Editing a minibinder against a Bacillaceae ArsR/SmtB family transcription factor

The target was an ArsR/SmtB family transcription factor from Bacillaceae.

Target sequence: MEQLKEAQLVFKALGEEKRVEIIRIVNAKREICIAELGPLVGMAQSRLSYHMKILLDTEIVRKEKRGTFSFYALNRDVLEAYLLSDTINHLLND

Starting binder sequence: DIDADNERQFREQLATNPRLRALYDAAPSEISRQMIMAAYEDGVLGGEASVDEMIDFAAERIRESQ

Computed backbone of the complex, before any changes:
């Protein structure tokens, strides 16, 4: 049942329109820091941090620290655990 | 409002820091200026970076985006 709970959280994370917009931008940039992402989504830092925590907790997005600042990238493997590649491509690009 | 307080602190630093002011004034777009403020909020106010480190980071990101 642990896999079902993980799937539920991933689908809940993808059910928010703003989080889909976020992952589309993260995917398009291949990697991006929070400072760049907020202005592109039009979202204040506190709202963005809330959504990024959900995407990090579900592992849809992964974080890598480079020096003092962190970069974020799409973890496609998590999406591929639940969705067909064509569906993922439509989610990210359409 | 935490976002408003953070912007106020950024504006205070901008008014008193010539390096930050030079970076901000030279930014090529409003998106880049918003990115500079967001980098200050995330890195400096978040306790991860000095102002000088934040300036170096933001300058590099702007150069790479052009």
């Amino acid at each position: 049942m642990e896999q079902l709970k993980e799937a539920q959280l991933v689908f809940k994370a993808l059910g928010e329109e703003k989080r889909v917009e976020i992952i589309r931008i993260v995917n398009a940039k291949r990697e991006i820091c929070i400072a760049e992402l907020g202005p592109l989504v039009g979202m204040a830092q506190s709202r963005l941090s809330y959504h990024m925590k959900i995407l990090l907790d579900t592992e849809i997005v992964r974080k890598e620290k480079r020096g003092t600042f962190s970069f974020y990238a799409l973890n496609r493997d998590v999406l591929e655990a639940y969705l067909l590649s064509d569906t993922i491509n439509h989610l990210l690009n359409d | 409002d935490i976002d408003a307080d953070n912007e106020r602190q950024f504006r205070e630093q901008l008014a008193t820091n010539p390096r930050l002011r030079a970076l901000y004034d030279a930014a090529p777009s409003e998106i880049s200026r918003q990115m500079i403020m967001a980098a200050y909020e995330d890195g400096v106010l978040g306790g991860e970076a000095s102002v000088d480190e934040m300036i170096d980071f933001a300058a590099e990101r702007i150069r790479e985006s052009q």

All structures and binding changes described here were computed from predicted interfaces, not measured.

The first edit, M54D, replaced a methionine in the binder's fourth helix that lay against the target's Phe69. Against the target, this variant was predicted to perform far worse than the baseline, the starting design. No reliable complex emerged, probably because a short, charged aspartate is a poor partner for an aromatic face that methionine covers well.

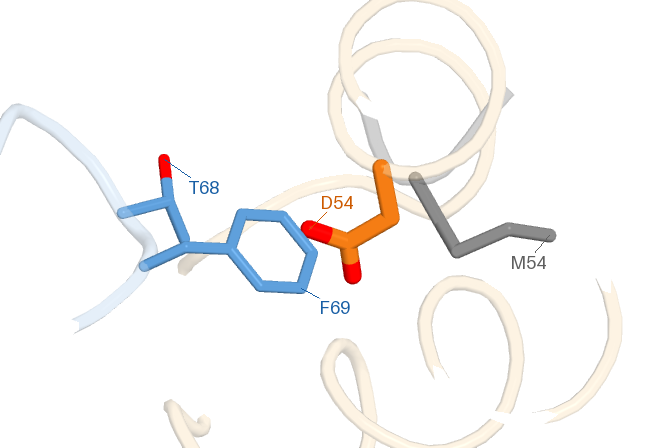
M54D is overlaid on the baseline pose near target Thr68 and Phe69, with the old side chain gray, the new one orange and target residues blue. In every panel, a dashed line is a polar contact in that particular model; some don't hold up in repeat predictions, and the text doesn't count them.

M35Y changed a methionine in the binder's third helix that rested on target Ala35 and Glu36. Carrying it, the binder formed a much weaker predicted interaction than the baseline did. Its placement became uncertain, suggesting that a rigid ring fitted poorly where a flexible chain had lain.

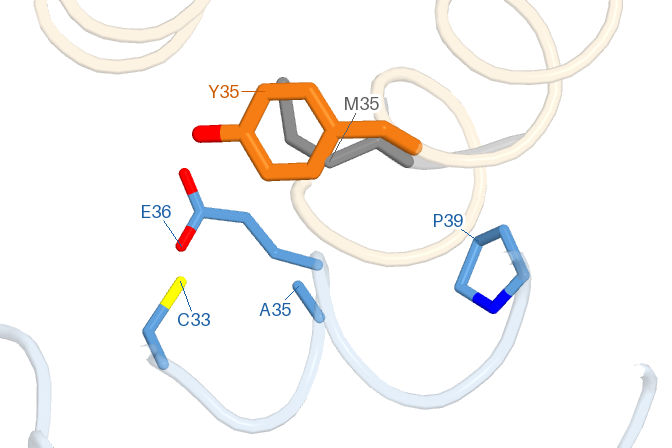
M35Y is shown with target Cys33, Ala35, Glu36 and Pro39.

M35A/F57W/R61V combined a change at Met35 with two in the fourth helix. Binder Phe57 had contacted target Cys33, Phe69 and Phe71, while Arg61 lay along Glu36 and Phe71 and formed a salt bridge with Glu36. After these edits, predicted affinity was far lower. The model found no convincing arrangement. Shortened side chains, a larger ring and a lost charge could each have contributed.

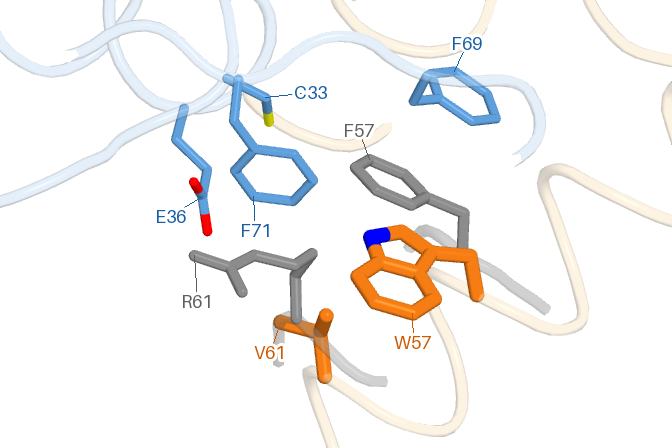
F57W and R61V are overlaid on the baseline pose near target Cys33, Glu36, Phe69 and Phe71.

R61S changed only the binder arginine that met target Glu36 and Phe71. The variant fared far worse than the baseline in the prediction. It did not dock reliably, plausibly because serine has neither the charge to pair with the glutamate nor the length to cover the ring.

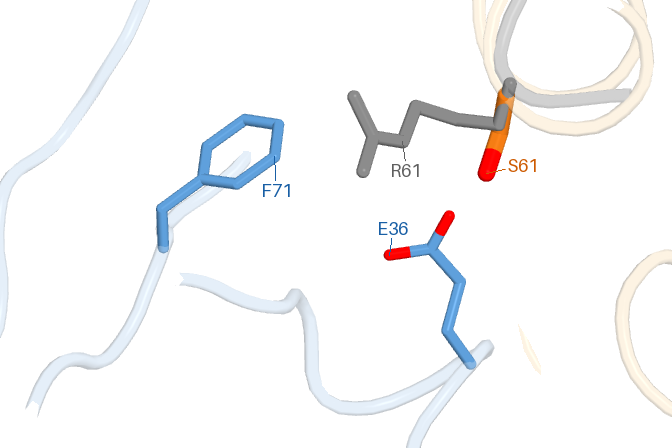
R61S is overlaid on the baseline pose beside target Glu36 and Phe71.

E41V/D42E/E48D altered the binder's third helix and the following loop. Glu41 had leaned on target Gln45, Asp42 had only grazed Gln45 and Phe69, and Glu48 had formed a salt bridge with Lys65. With these edits, the modelled interaction was stronger, and the variant became the baseline. Val41 still met Gln45, and Asp48 kept the salt bridge while also touching Thr68. Glu42 now lay against Phe69 and hydrogen bonded to the backbone of Ser70. Its extra methylene probably supplied the reach, although the gain could not be assigned to any one edit.

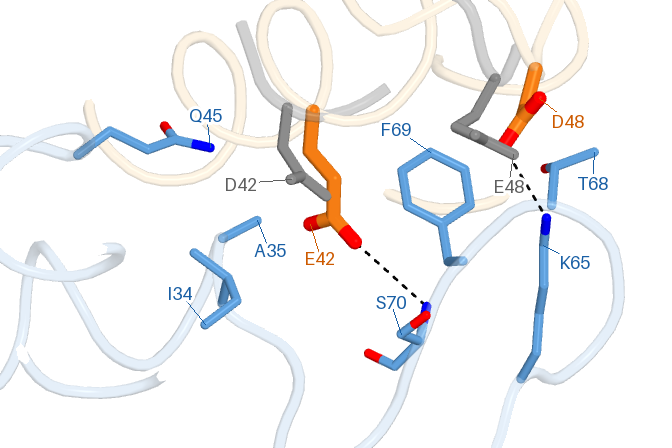
D42E and E48D are shown with target residues including Gln45, Lys65, Thr68, Phe69 and Ser70.

E64L replaced a glutamate near the end of the binder's fourth helix that made no persistent contact with the target. Computed affinity rose, and the edit was carried forward. Leu64 made no persistent contact either, so the contacts did not explain the gain. Leucine may have stabilized the helix, but that was conjecture.

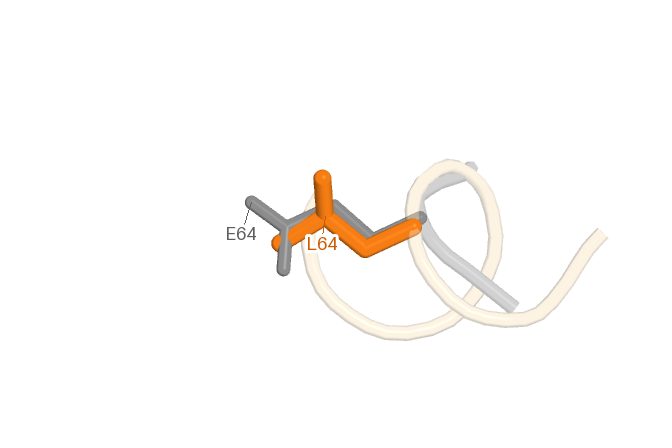
E64L is shown with no target residue close enough to draw.

Q9R put a positive charge in the binder's first helix, where glutamine had no lasting contact with the target. The variant was predicted to perform about on par with the baseline, and was not kept. Arg9 also stayed clear of the target, which probably left the charge little to act on.

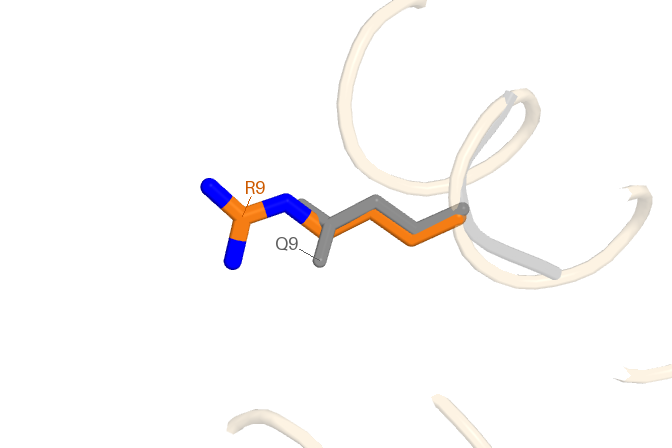
Q9R is shown without target residues, none being nearby.

R61A cut the binder's partner for target Glu36 and Phe71 down to a methyl group. The predicted interaction was far weaker than the baseline's. No dependable binding mode was found. Alanine suits helices well, so the missing arginine side chain was a likelier cause than damage to the helix.

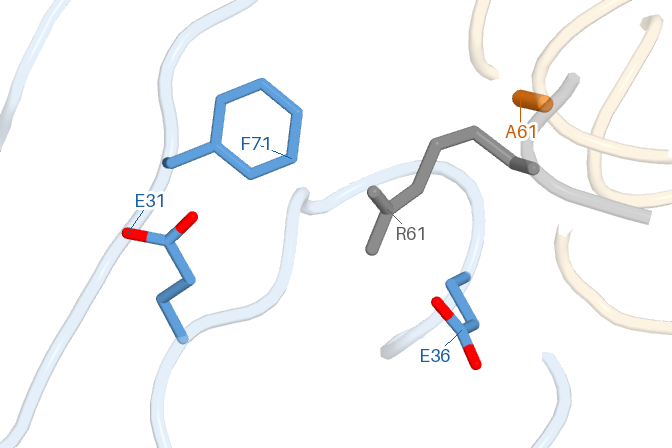
R61A is shown with target Glu31, Glu36 and Phe71.

R61K exchanged the same arginine, with its salt bridge to target Glu36 and contact with Phe71, for another long cation. After this edit, predicted affinity was much lower. Yet Lys61 retained both the packing and the salt bridge. Binder Ala39 also met target Phe69, and Asp48 engaged Lys65 and Thr68. These contacts did not account for the drop. Arginine's flat guanidinium group may pair with a carboxylate and cover an aromatic ring in a way that lysine's amine cannot.

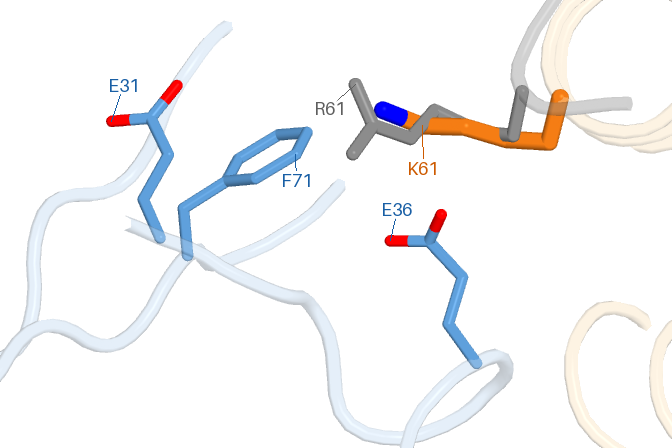
R61K is shown with target Glu31, Glu36 and Phe71.

M35Y was then tried on the current baseline, again replacing the methionine over target Ala35 and Glu36. The variant performed far worse than the baseline in the model. This time a complex could be read, with Tyr35 on the same target residues and binder Ala39 touching Phe69. However, binder Phe57 lost contact with Cys33, and Arg61 no longer packed against Glu36. The bulky ring seemed to keep its own contacts at the expense of the neighbouring helix.

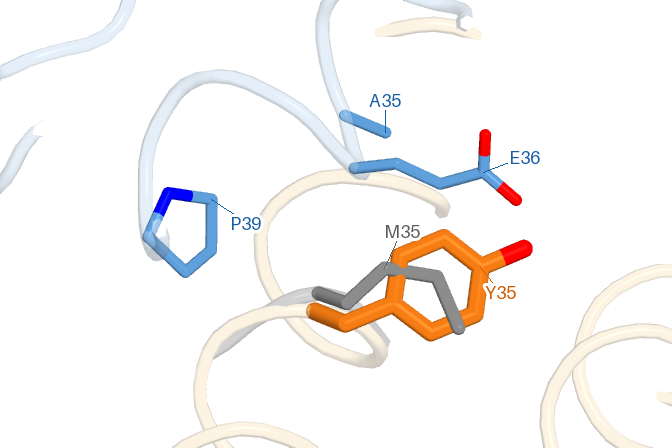
M35Y is shown with target Ala35, Glu36 and Pro39.

A38G removed a methyl group from the binder's third helix, where Ala38 touched target Ala35 and made a backbone hydrogen bond to Gln45. Carrying this edit, the binder had a stronger predicted interaction, and it became the baseline. Gly38 only brushed those residues, so no new contact of its own explained the gain. Glycine usually costs helix stability, but here it may have let the helix settle more comfortably against the target.

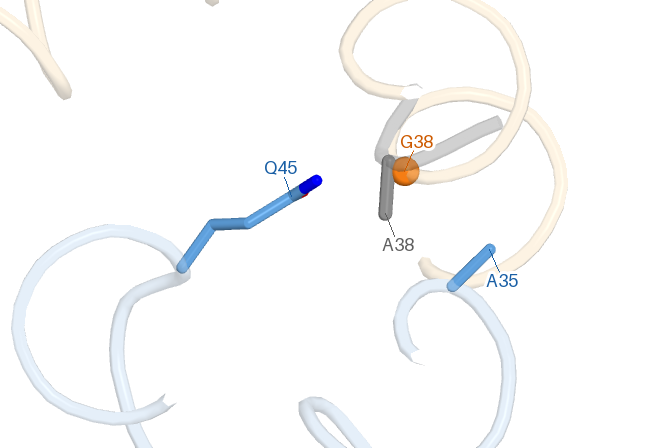
A38G is shown with target Ala35 and Gln45.

R61G removed the entire binder side chain that lay on target Glu36 and Phe71. Computed affinity fell far below the baseline's. The binder had no well-defined position, consistent with losing both salt bridge and packing, perhaps compounded by a looser helix.

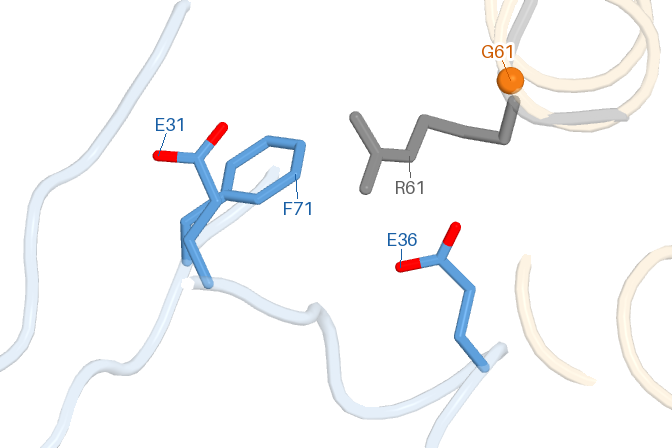
R61G is overlaid on the baseline pose near target Glu31, Glu36 and Phe71.

R61A was repeated with Gly38 in place, where the arginine still engaged target Glu36 and Phe71. The variant was predicted to do far worse than the baseline. Again no trustworthy complex formed, so the gain from A38G had apparently not made the arginine dispensable.

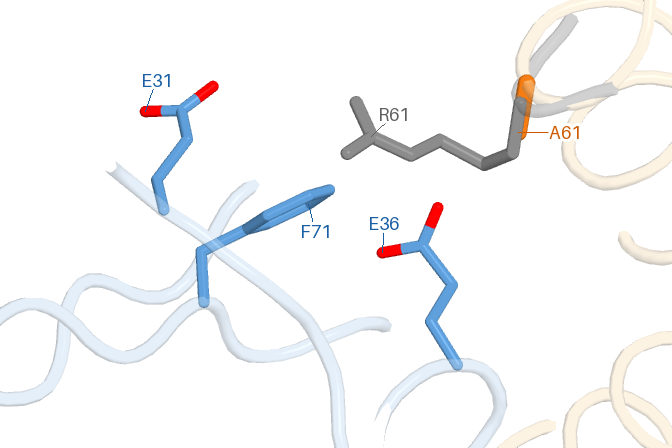
R61A is overlaid on the baseline pose beside target Glu31, Glu36 and Phe71.

E42F/M54Y/R61A placed aromatic rings at two binder positions touching target Phe69 and shortened the arginine that met Glu36 and Phe71. In this baseline, Glu42 also hydrogen bonded to the backbones of target Ala35 and Ser70. The modelled interaction was far weaker than the baseline's, and the docking was unresolved. R61A alone had done as much, so little could be concluded about the rings, although phenylalanine cannot make glutamate's hydrogen bonds.

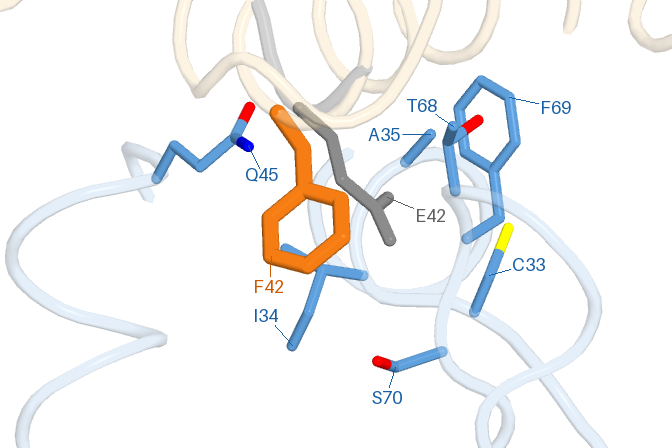
E42F is overlaid on the baseline pose among target residues including Ala35, Gln45, Phe69 and Ser70.

E42S changed only the binder glutamate that lay on target Phe69 and bonded to the Ala35 and Ser70 backbones. After this edit, predicted affinity was lower, though the drop was smaller than for the Arg61 edits. Ser42 made no such bonds and merely skimmed Gln45 and Phe69. Elsewhere, binder Ile31 left target Pro39, Ala49 shifted from Thr68 to Phe69, and Asp48 paired with Lys65. Serine, like the original aspartate, seemed too short to reach the target backbone.

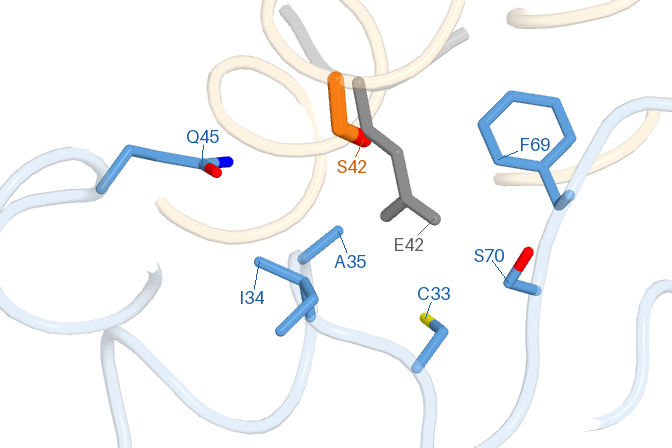
E42S is shown with target residues including Ala35, Gln45, Phe69 and Ser70.

D3A/I31P/F57L touched three binder helices. Asp3 had contacted target Ala44 and hydrogen bonded to the side chain and backbone of Ser46, Ile31 had rested on Pro39, and Phe57 had met Cys33, Phe69 and Phe71. The variant was predicted to perform far worse than the baseline, and could not be placed with confidence. Lost hydrogen bonds, a proline within a helix and a missing aromatic ring were all plausible causes that could not be separated.

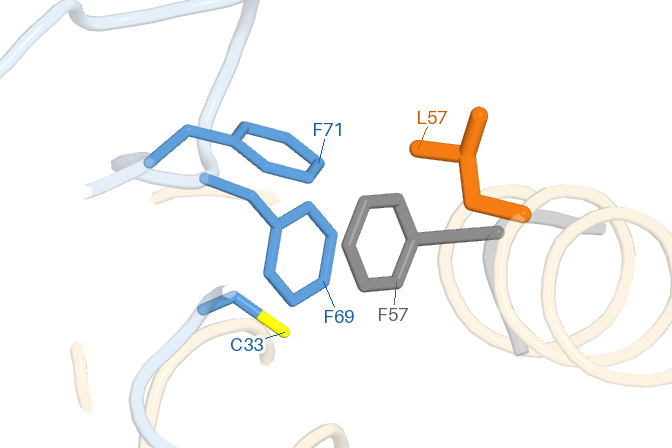
F57L is overlaid on the baseline pose near target Cys33, Phe69 and Phe71.

The best design overall carried A38G/E41V/D42E/E48D/E64L. It had a confidently modelled interface and was predicted to bind far better than the starting design.

Final binder sequence: DIDADNERQFREQLATNPRLRALYDAAPSEISRQMIMGAYVEGVLGGDASVDEMIDFAAERIRLSQ

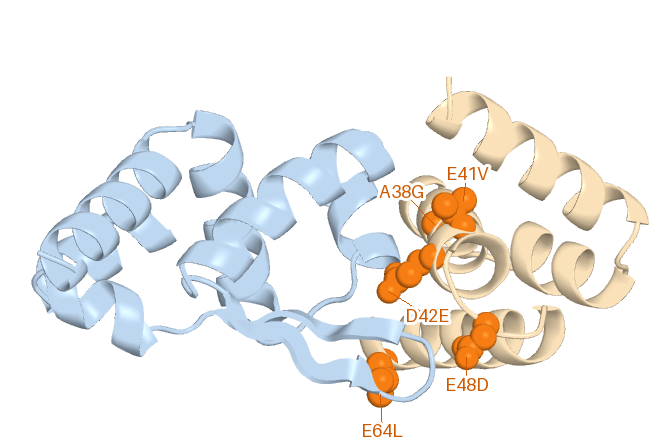
The final complex is shown with the target pale blue, the binder pale orange and side chains that differ from the start as orange spheres.

For this target, the predictions favored covering the strand residues Phe69 and Phe71 and the adjoining helix at Ala35, Glu36 and Pro39, with well-placed polar groups alongside. On the binder, they favored arginine at 61 against target Glu36 and Phe71, flexible methionines at 35 and 54, a glutamate at 42 long enough to reach the target backbone, and glycine over alanine at 38. Leucine was preferred to glutamate at 64 for reasons the contacts did not reveal. Binder Phe57 on the aromatic patch, Ile31 and Gln34 on Pro39, Val41 on Gln45, Ala49 on Thr68 and Asp3 at Ser46 completed the modelled interface, though none was tested alone. The predictions argued against aspartate at 54, a bulky ring at 35, a short side chain at 42 and every replacement tried for Arg61, even lysine.